Designing a nanobody against a RelE/ParE family toxin

The target is a type II toxin-antitoxin system RelE/ParE family toxin from Verrucomicrobiota.

Target sequence: MIRVLLSERIKKTAGKLPPDVREKASQAIADVGPAFGDPHQHRGLGLRKLARRSYEVRVHLQWRVVFIYDGKTLIAYDVMNHDEVLLWLRGQRK

Starting nanobody, numbered sequentially along the chain: QVQLVESGGGSVQPGGSLRLSCVVSGYTDSILGYGWFRQVPGKGLEWVSGILLLSGSTYYADSVKGRFTISQDNAKNTVYLQMNSLKPEDTAMYYCAAGQGYFSSRRGYDYWGKGTQVTVSS

The two are predicted to dock like this:
Amino acid sequence: MIRVLLSERIKKTAGKLPPDVREKASQAIADVGPAFGDPHQHRGLGLRKLARRSYEVRVHLQWRVVFIYDGKTLIAYDVMNHDEVLLWLRGQRK
Amino acid sequence: QVQLVESGGGSVQPGGSLRLSCVVSGYTDSILGYGWFRQVPGKGLEWVSGILLLSGSTYYADSVKGRFTISQDNAKNTVYLQMNSLKPEDTAMYYCAAGQGYFSSRRGYDYWGKGTQVTVSS
């Protein structure tokens, strides 16, 4: 089981989300720690690797929770739509 | 480290109300949720209620739905359990817990308070 931390960024974003998206994002964050590293549970949660240190969980039609993995801990970084994830990934490659 | 301190327990008659408080001190980014558990002497821990920190979503055991309300005040680092329409069966030691979970499994809770006694008797 991996430990999950909340970023200050996601705490601010959560207050701006539609209530149903916030609920689903919060649930996904709580579920990901026990499931991390088990391919069957990854598929059940919709957990996908985006890059060497980045993962996402789709929590709504257009919303994803983005995680940063540091080799020991997952940081729930932010909630983004699809286009925001793509922009964020490009910034990570700089 | 994280410390949890409960208060607000006491003796009431059936039908009465109590509000439990749980003050959280110390700090960890690893707290995703809070829960309330209770224990009658000689029996196991029973989950009562849970709340997710980020969304504020609340969850209840069937035995307390409609009577108990969990809430949080992040500015005061405090979790509450409002208990209404109390029954003798609600008599127990009540514990506040915090961790990576929010519902019935105590495995999701890393930090525990020492408890506060609630007694409901005529």

All structures and binding outcomes described here are computed predictions, and none comes from an experiment.

With D110N in place, the first candidate is predicted to bind far more weakly than the starting design. D110, in the binder's CDR3 loop, forms a salt bridge with target R3. Asparagine has a similar shape but no charge, and the mutant cannot be placed reliably on the target, which suggests that the charge pair matters. The starting design remains the current lead.

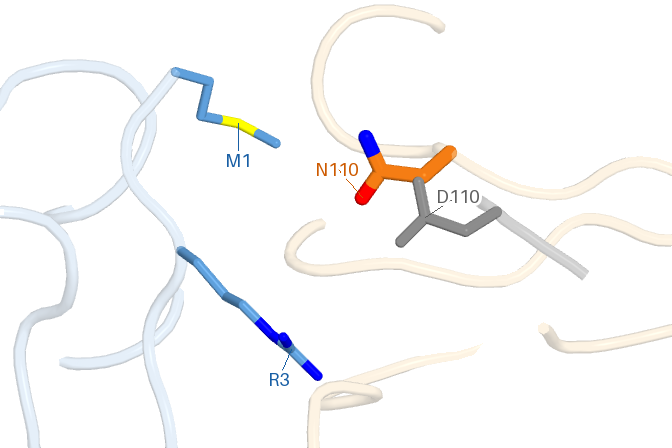
Binder mutation D110N beside target M1 and R3, with the old side chain gray, the new one orange and target residues blue. These views use one predicted model apiece and draw its polar contacts as dashes; a bond that most other predictions lack is treated as absent in the text.

In the computational screen, L52H is predicted to weaken binding greatly. L52 in CDR2 rests against target S26, whereas the histidine variant finds no dependable binding position. A flat, polar ring may be a poor substitute for leucine's aliphatic surface.

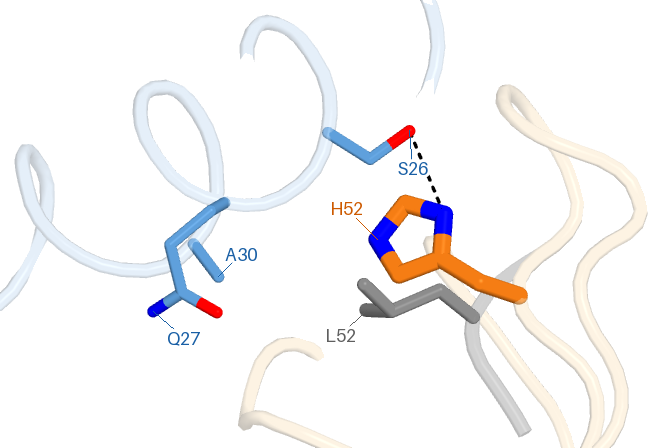
Binder mutation L52H with target S26, Q27 and A30.

For Y102E, predicted binding goes down sharply. The CDR3 tyrosine lies against target A30, and with glutamate the arrangement of the complex becomes uncertain. A charged carboxylate is probably ill suited to covering an alanine methyl group.

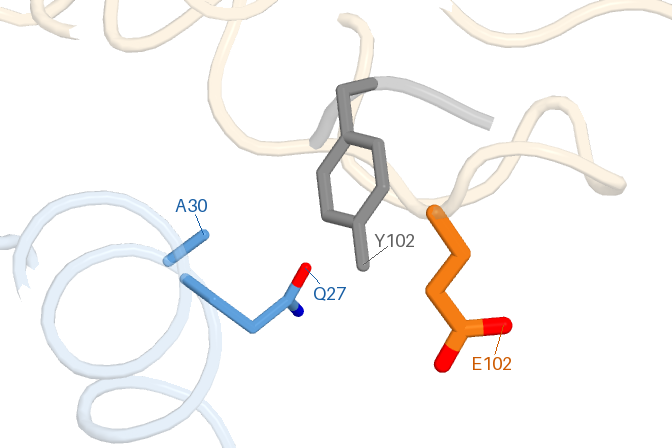
Binder mutation Y102E, laid onto the earlier design's pose, with target Q27 and A30.

With Q100I, the modelled binder falls far short of the current lead. Q100 in CDR3 lies along target R3 and hydrogen bonds to the backbone of target V4. An isoleucine side chain cannot make that bond, which may explain why the candidate has no convincing fit.

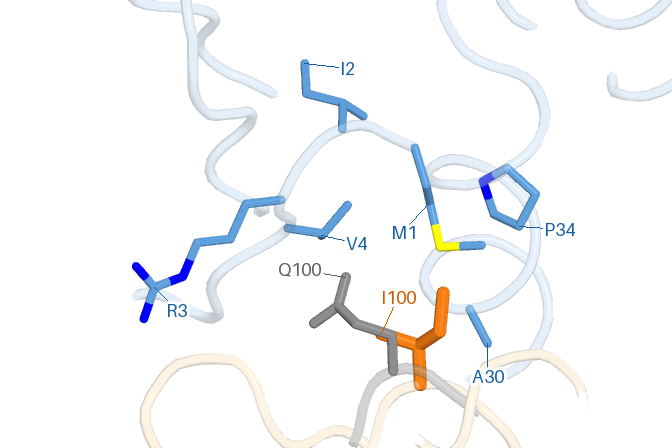
Binder mutation Q100I with nearby target residues, including R3 and V4.

The pair L32M/L54F is predicted to weaken binding severely. In the current lead, L32 of CDR1 contacts target L6 and I29, while L54 of CDR2 contacts target K11, A14 and S26. The longer methionine and bulkier phenylalanine may disturb this packing, but no trustworthy complex emerges, and their effects cannot be separated here.

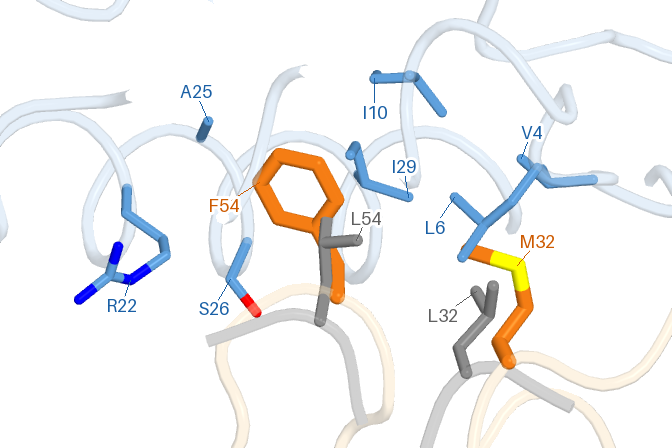
Binder mutations L32M/L54F with target V4, L6, I10, R22, A25, S26 and I29.

With L54P, expected binding drops steeply. Proline has less reach than leucine toward target K11, A14 and S26, and it also constrains the loop backbone. Either change could be why the binder's position is no longer well defined.

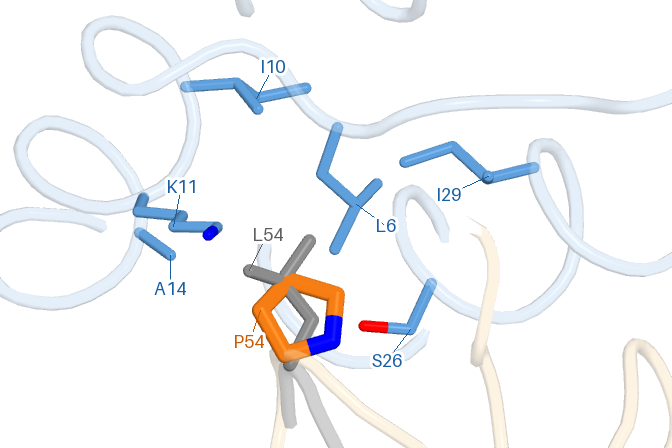
Binder mutation L54P with target L6, I10, K11, A14, S26 and I29.

Carrying Q100W/Y102F, the binder is predicted to underperform the current lead by a wide margin. A large indole replaces the glutamine that bonds to target V4, and the ring over target A30 loses its hydroxyl. No reliable complex is found. Losing the glutamine is a plausible cause, given Q100I, although Y102F may contribute.

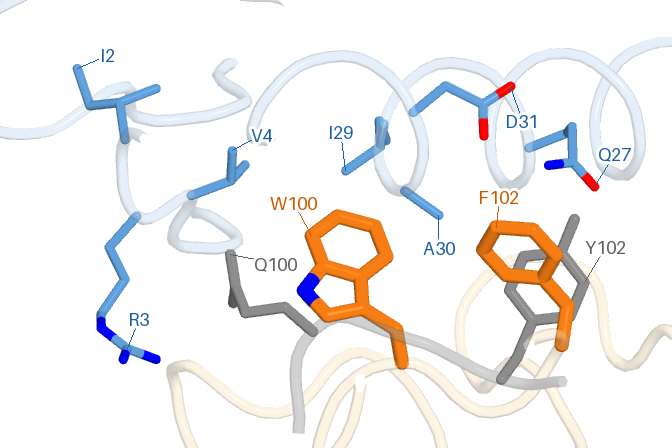
Binder mutations Q100W/Y102F, laid onto the earlier design's pose, with target residues including R3, V4, Q27, A30 and D31.

The screen predicts that F103G strengthens binding greatly. Neither phenylalanine nor glycine at this CDR3 position keeps a consistent contact with the target, so direct contacts do not explain the gain. Elsewhere, binder L52 now reaches target Q27. Removing the ring or freeing the backbone may let the loops settle more favorably. F103G is carried forward in the current lead.

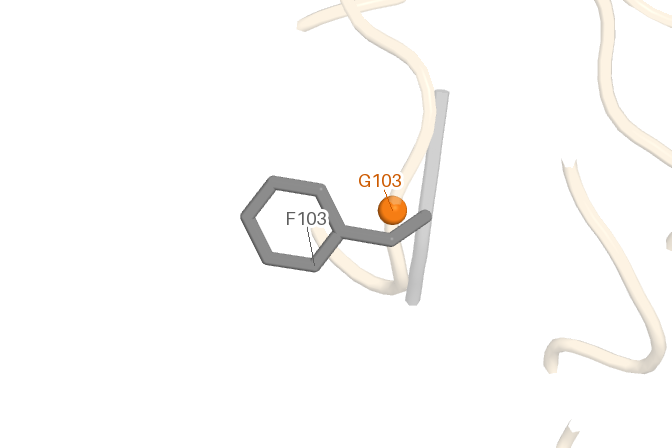
Binder mutation F103G, with no target residue close enough to be drawn.

For Y27F/Y102W, computed binding goes far down. Binder Y27 in CDR1 only grazes target L6 and K11, and its replacement packs against target L5. Tryptophan at binder position 102 still covers target A30. Binder L54 gains target L6, but binder L52 loses both S26 and Q27 of the target. The loss around L52 may outweigh the new contacts, though it cannot be assigned to either mutation alone.

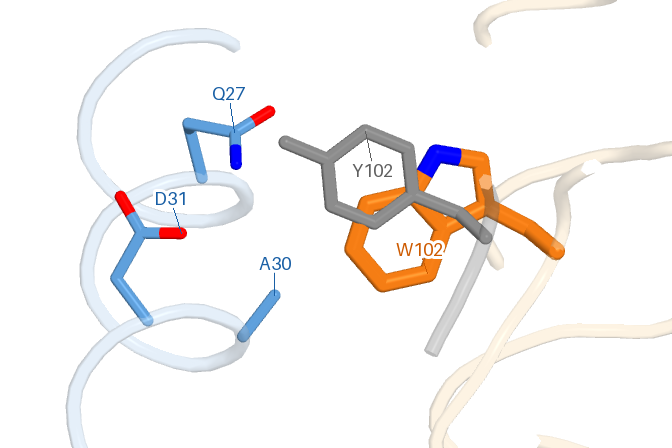
Binder mutation Y102W with target Q27, A30 and D31.

With L32V in place, the binder is expected to perform far below the current lead. There, L32 meets a hydrophobic patch made of target V4, L6 and I29. Valine keeps target I29 and adds A30 but gives up V4 and L6, while binder L54 trades target S26 for L6. Valine is hydrophobic too, but it appears too short to span this patch from helix to strand.

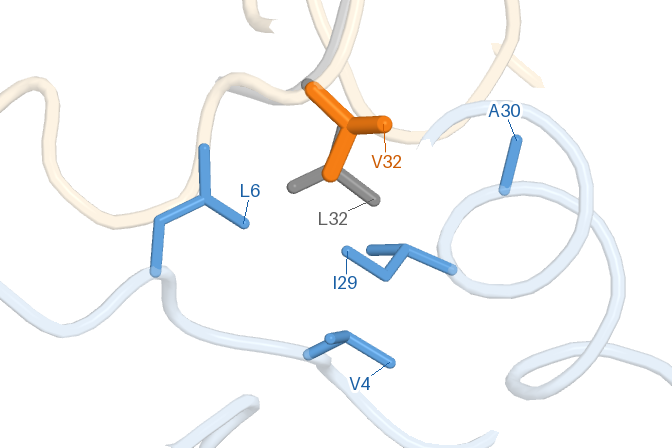
Binder mutation L32V with target V4, L6, I29 and A30.

Y102N is predicted to weaken binding substantially. Where tyrosine covers target A30, asparagine merely brushes target Q27 and A30, and binder L52 also loses its contact with Q27. Since this substitute is neutral, the problem with Y102E probably went beyond charge to the loss of the ring.

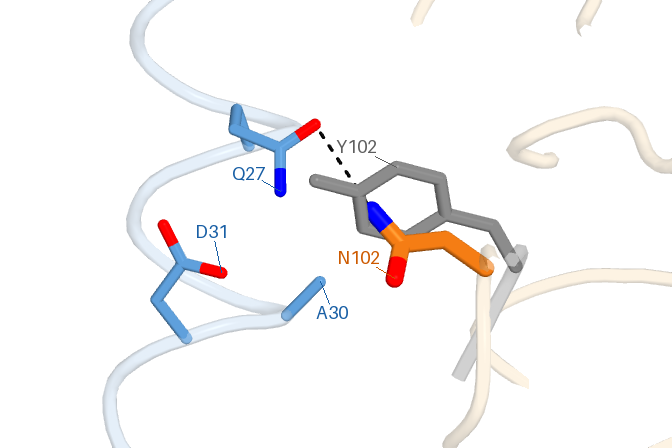
Binder mutation Y102N with target Q27, A30 and D31.

With L54S, predicted binding falls heavily. Small, polar serine offers little to replace leucine's packing against target K11, A14 and S26, and the candidate lacks a clear binding mode. Because serine does not lock the backbone as proline does, lost packing is a likely explanation for both results.

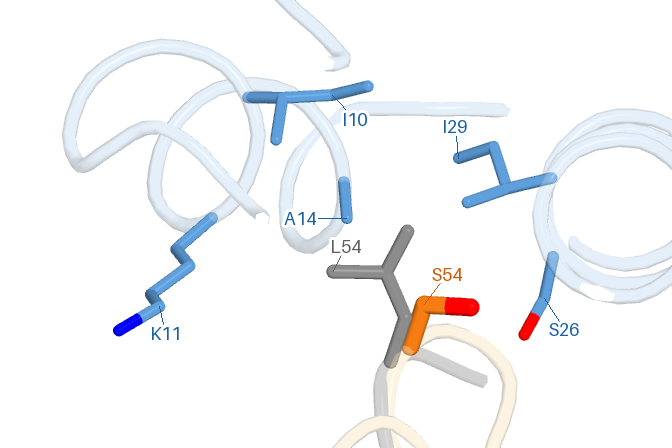
Binder mutation L54S, laid onto the earlier design's pose, with target I10, K11, A14, S26 and I29.

Bearing L32W, the modelled binder trails far behind the current lead. The leucine's contacts with target V4, L6 and I29 give way to an uncertain placement of the whole binder. Tryptophan is probably too large, and together with L32V this suggests a narrow tolerance for size.

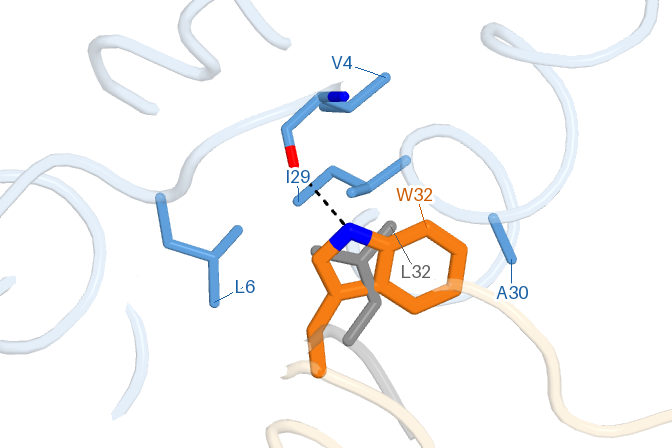
Binder mutation L32W with target V4, L6, I29 and A30.

Screened on its own, L54F is predicted to weaken binding greatly. Phenylalanine retains target A14 and S26, loses K11, and reaches I10, L17, R22 and I29. These wider contacts do not account for the decline. The ring may crowd a site that leucine fills comfortably, so touching more of the target need not mean fitting it better.

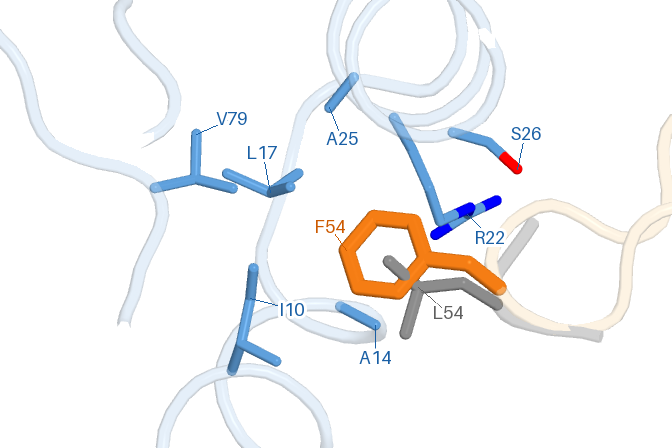
Binder mutation L54F with target I10, A14, L17, R22, A25, S26 and V79.

For S57L, predicted binding goes up. S57 in CDR2 hardly reaches target E23, whereas leucine packs against it. Although glutamate ends in a charge, its methylene groups offer a nonpolar surface, which the longer side chain may exploit. S57L joins F103G in the current lead.

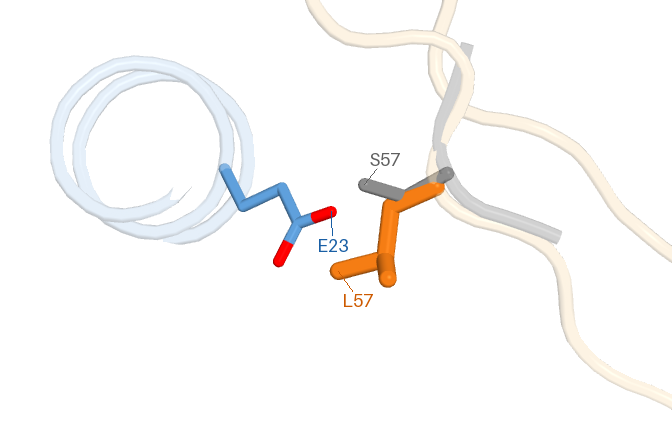
Binder mutation S57L with target E23.

With Q100M/Y102T in place, the binder is predicted to fare far worse than the current lead. In that design, Q100 contacts target R3 and V4 and bonds to the V4 backbone, while Y102 covers target A30 and now also hydrogen bonds to target Q27 and D31. Methionine lacks the amide, and threonine lacks the ring and its reach. Either loss could explain why the complex cannot be modelled with confidence.

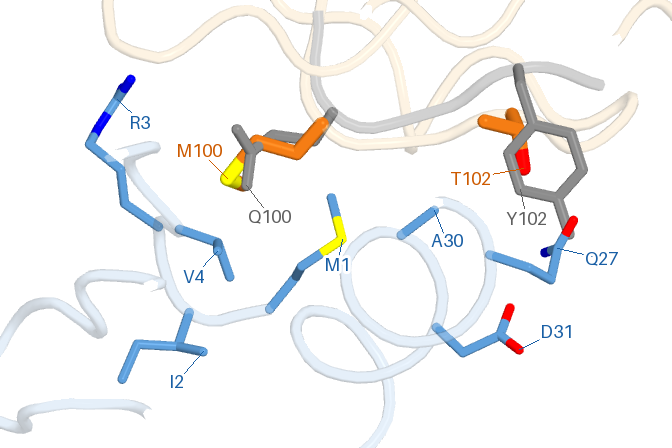
Binder mutations Q100M/Y102T with target M1, I2, R3, V4, Q27, A30 and D31.

In the screen, L53V/G108L is predicted to strengthen binding. L53 in CDR2 only skims target L6, and valine there makes no lasting contact. In CDR3, leucine replaces a glycine that had no stable partner on the target and settles against target M1 and P34. This added hydrophobic packing is a plausible source of the gain, but neither mutation is tested alone. Both are carried forward.

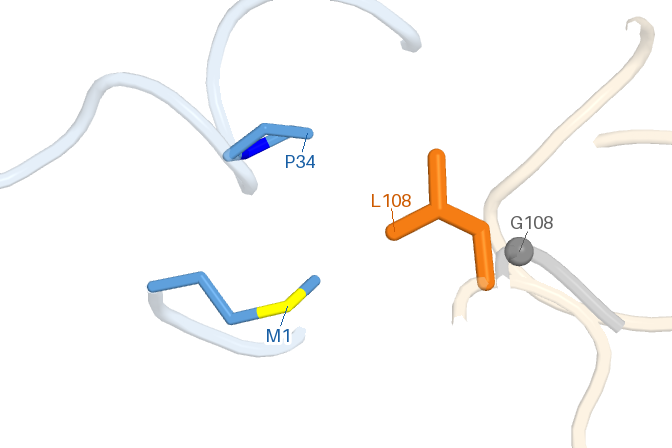
Binder mutation G108L with target M1 and P34.

The best design overall is L53V/S57L/F103G/G108L. It is predicted to bind far better than the starting nanobody, and its interface is modelled with confidence.

Final sequence: QVQLVESGGGSVQPGGSLRLSCVVSGYTDSILGYGWFRQVPGKGLEWVSGILVLSGLTYYADSVKGRFTISQDNAKNTVYLQMNSLKPEDTAMYYCAAGQGYGSSRRLYDYWGKGTQVTVSS

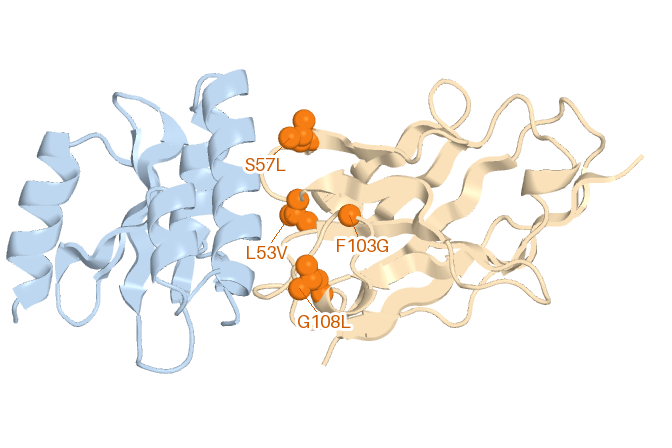
The whole final complex, with the target pale blue, the binder pale orange and the side chains that differ from the start shown as orange spheres.

Against this target, the predictions favor a core of medium-sized aliphatic side chains. Binder L32 spans target V4, L6, I29 and A30, binder L54 fits against target I10, K11, A14 and S26, and binder L52 covers target S26 and Q27. Both smaller and larger replacements are disfavored at binder positions 32 and 54, as is histidine at 52.

Around that core, they favor keeping specific polar partners: an acid at binder position 110 for target R3, glutamine at 100 for the backbone of target V4, and tyrosine at 102 to cover target A30 and bond to Q27 and D31. Every candidate that alters one of these is predicted to bind far more weakly. The final model also pairs binder D29 with the target's L6 backbone and K11, binder S55 with target S26, and binder Y59 with target Q27, although no mutation tests these positions.

The predicted gains come from positions that begin with little or no target contact: glycine at binder position 103, leucine at 57 beside target E23, and leucine at 108 beside target M1 and P34, accompanied by valine at 53. The predictions thus favor refining the edges of the interface while avoiding changes to the size of its central leucines or the chemistry of its polar anchors.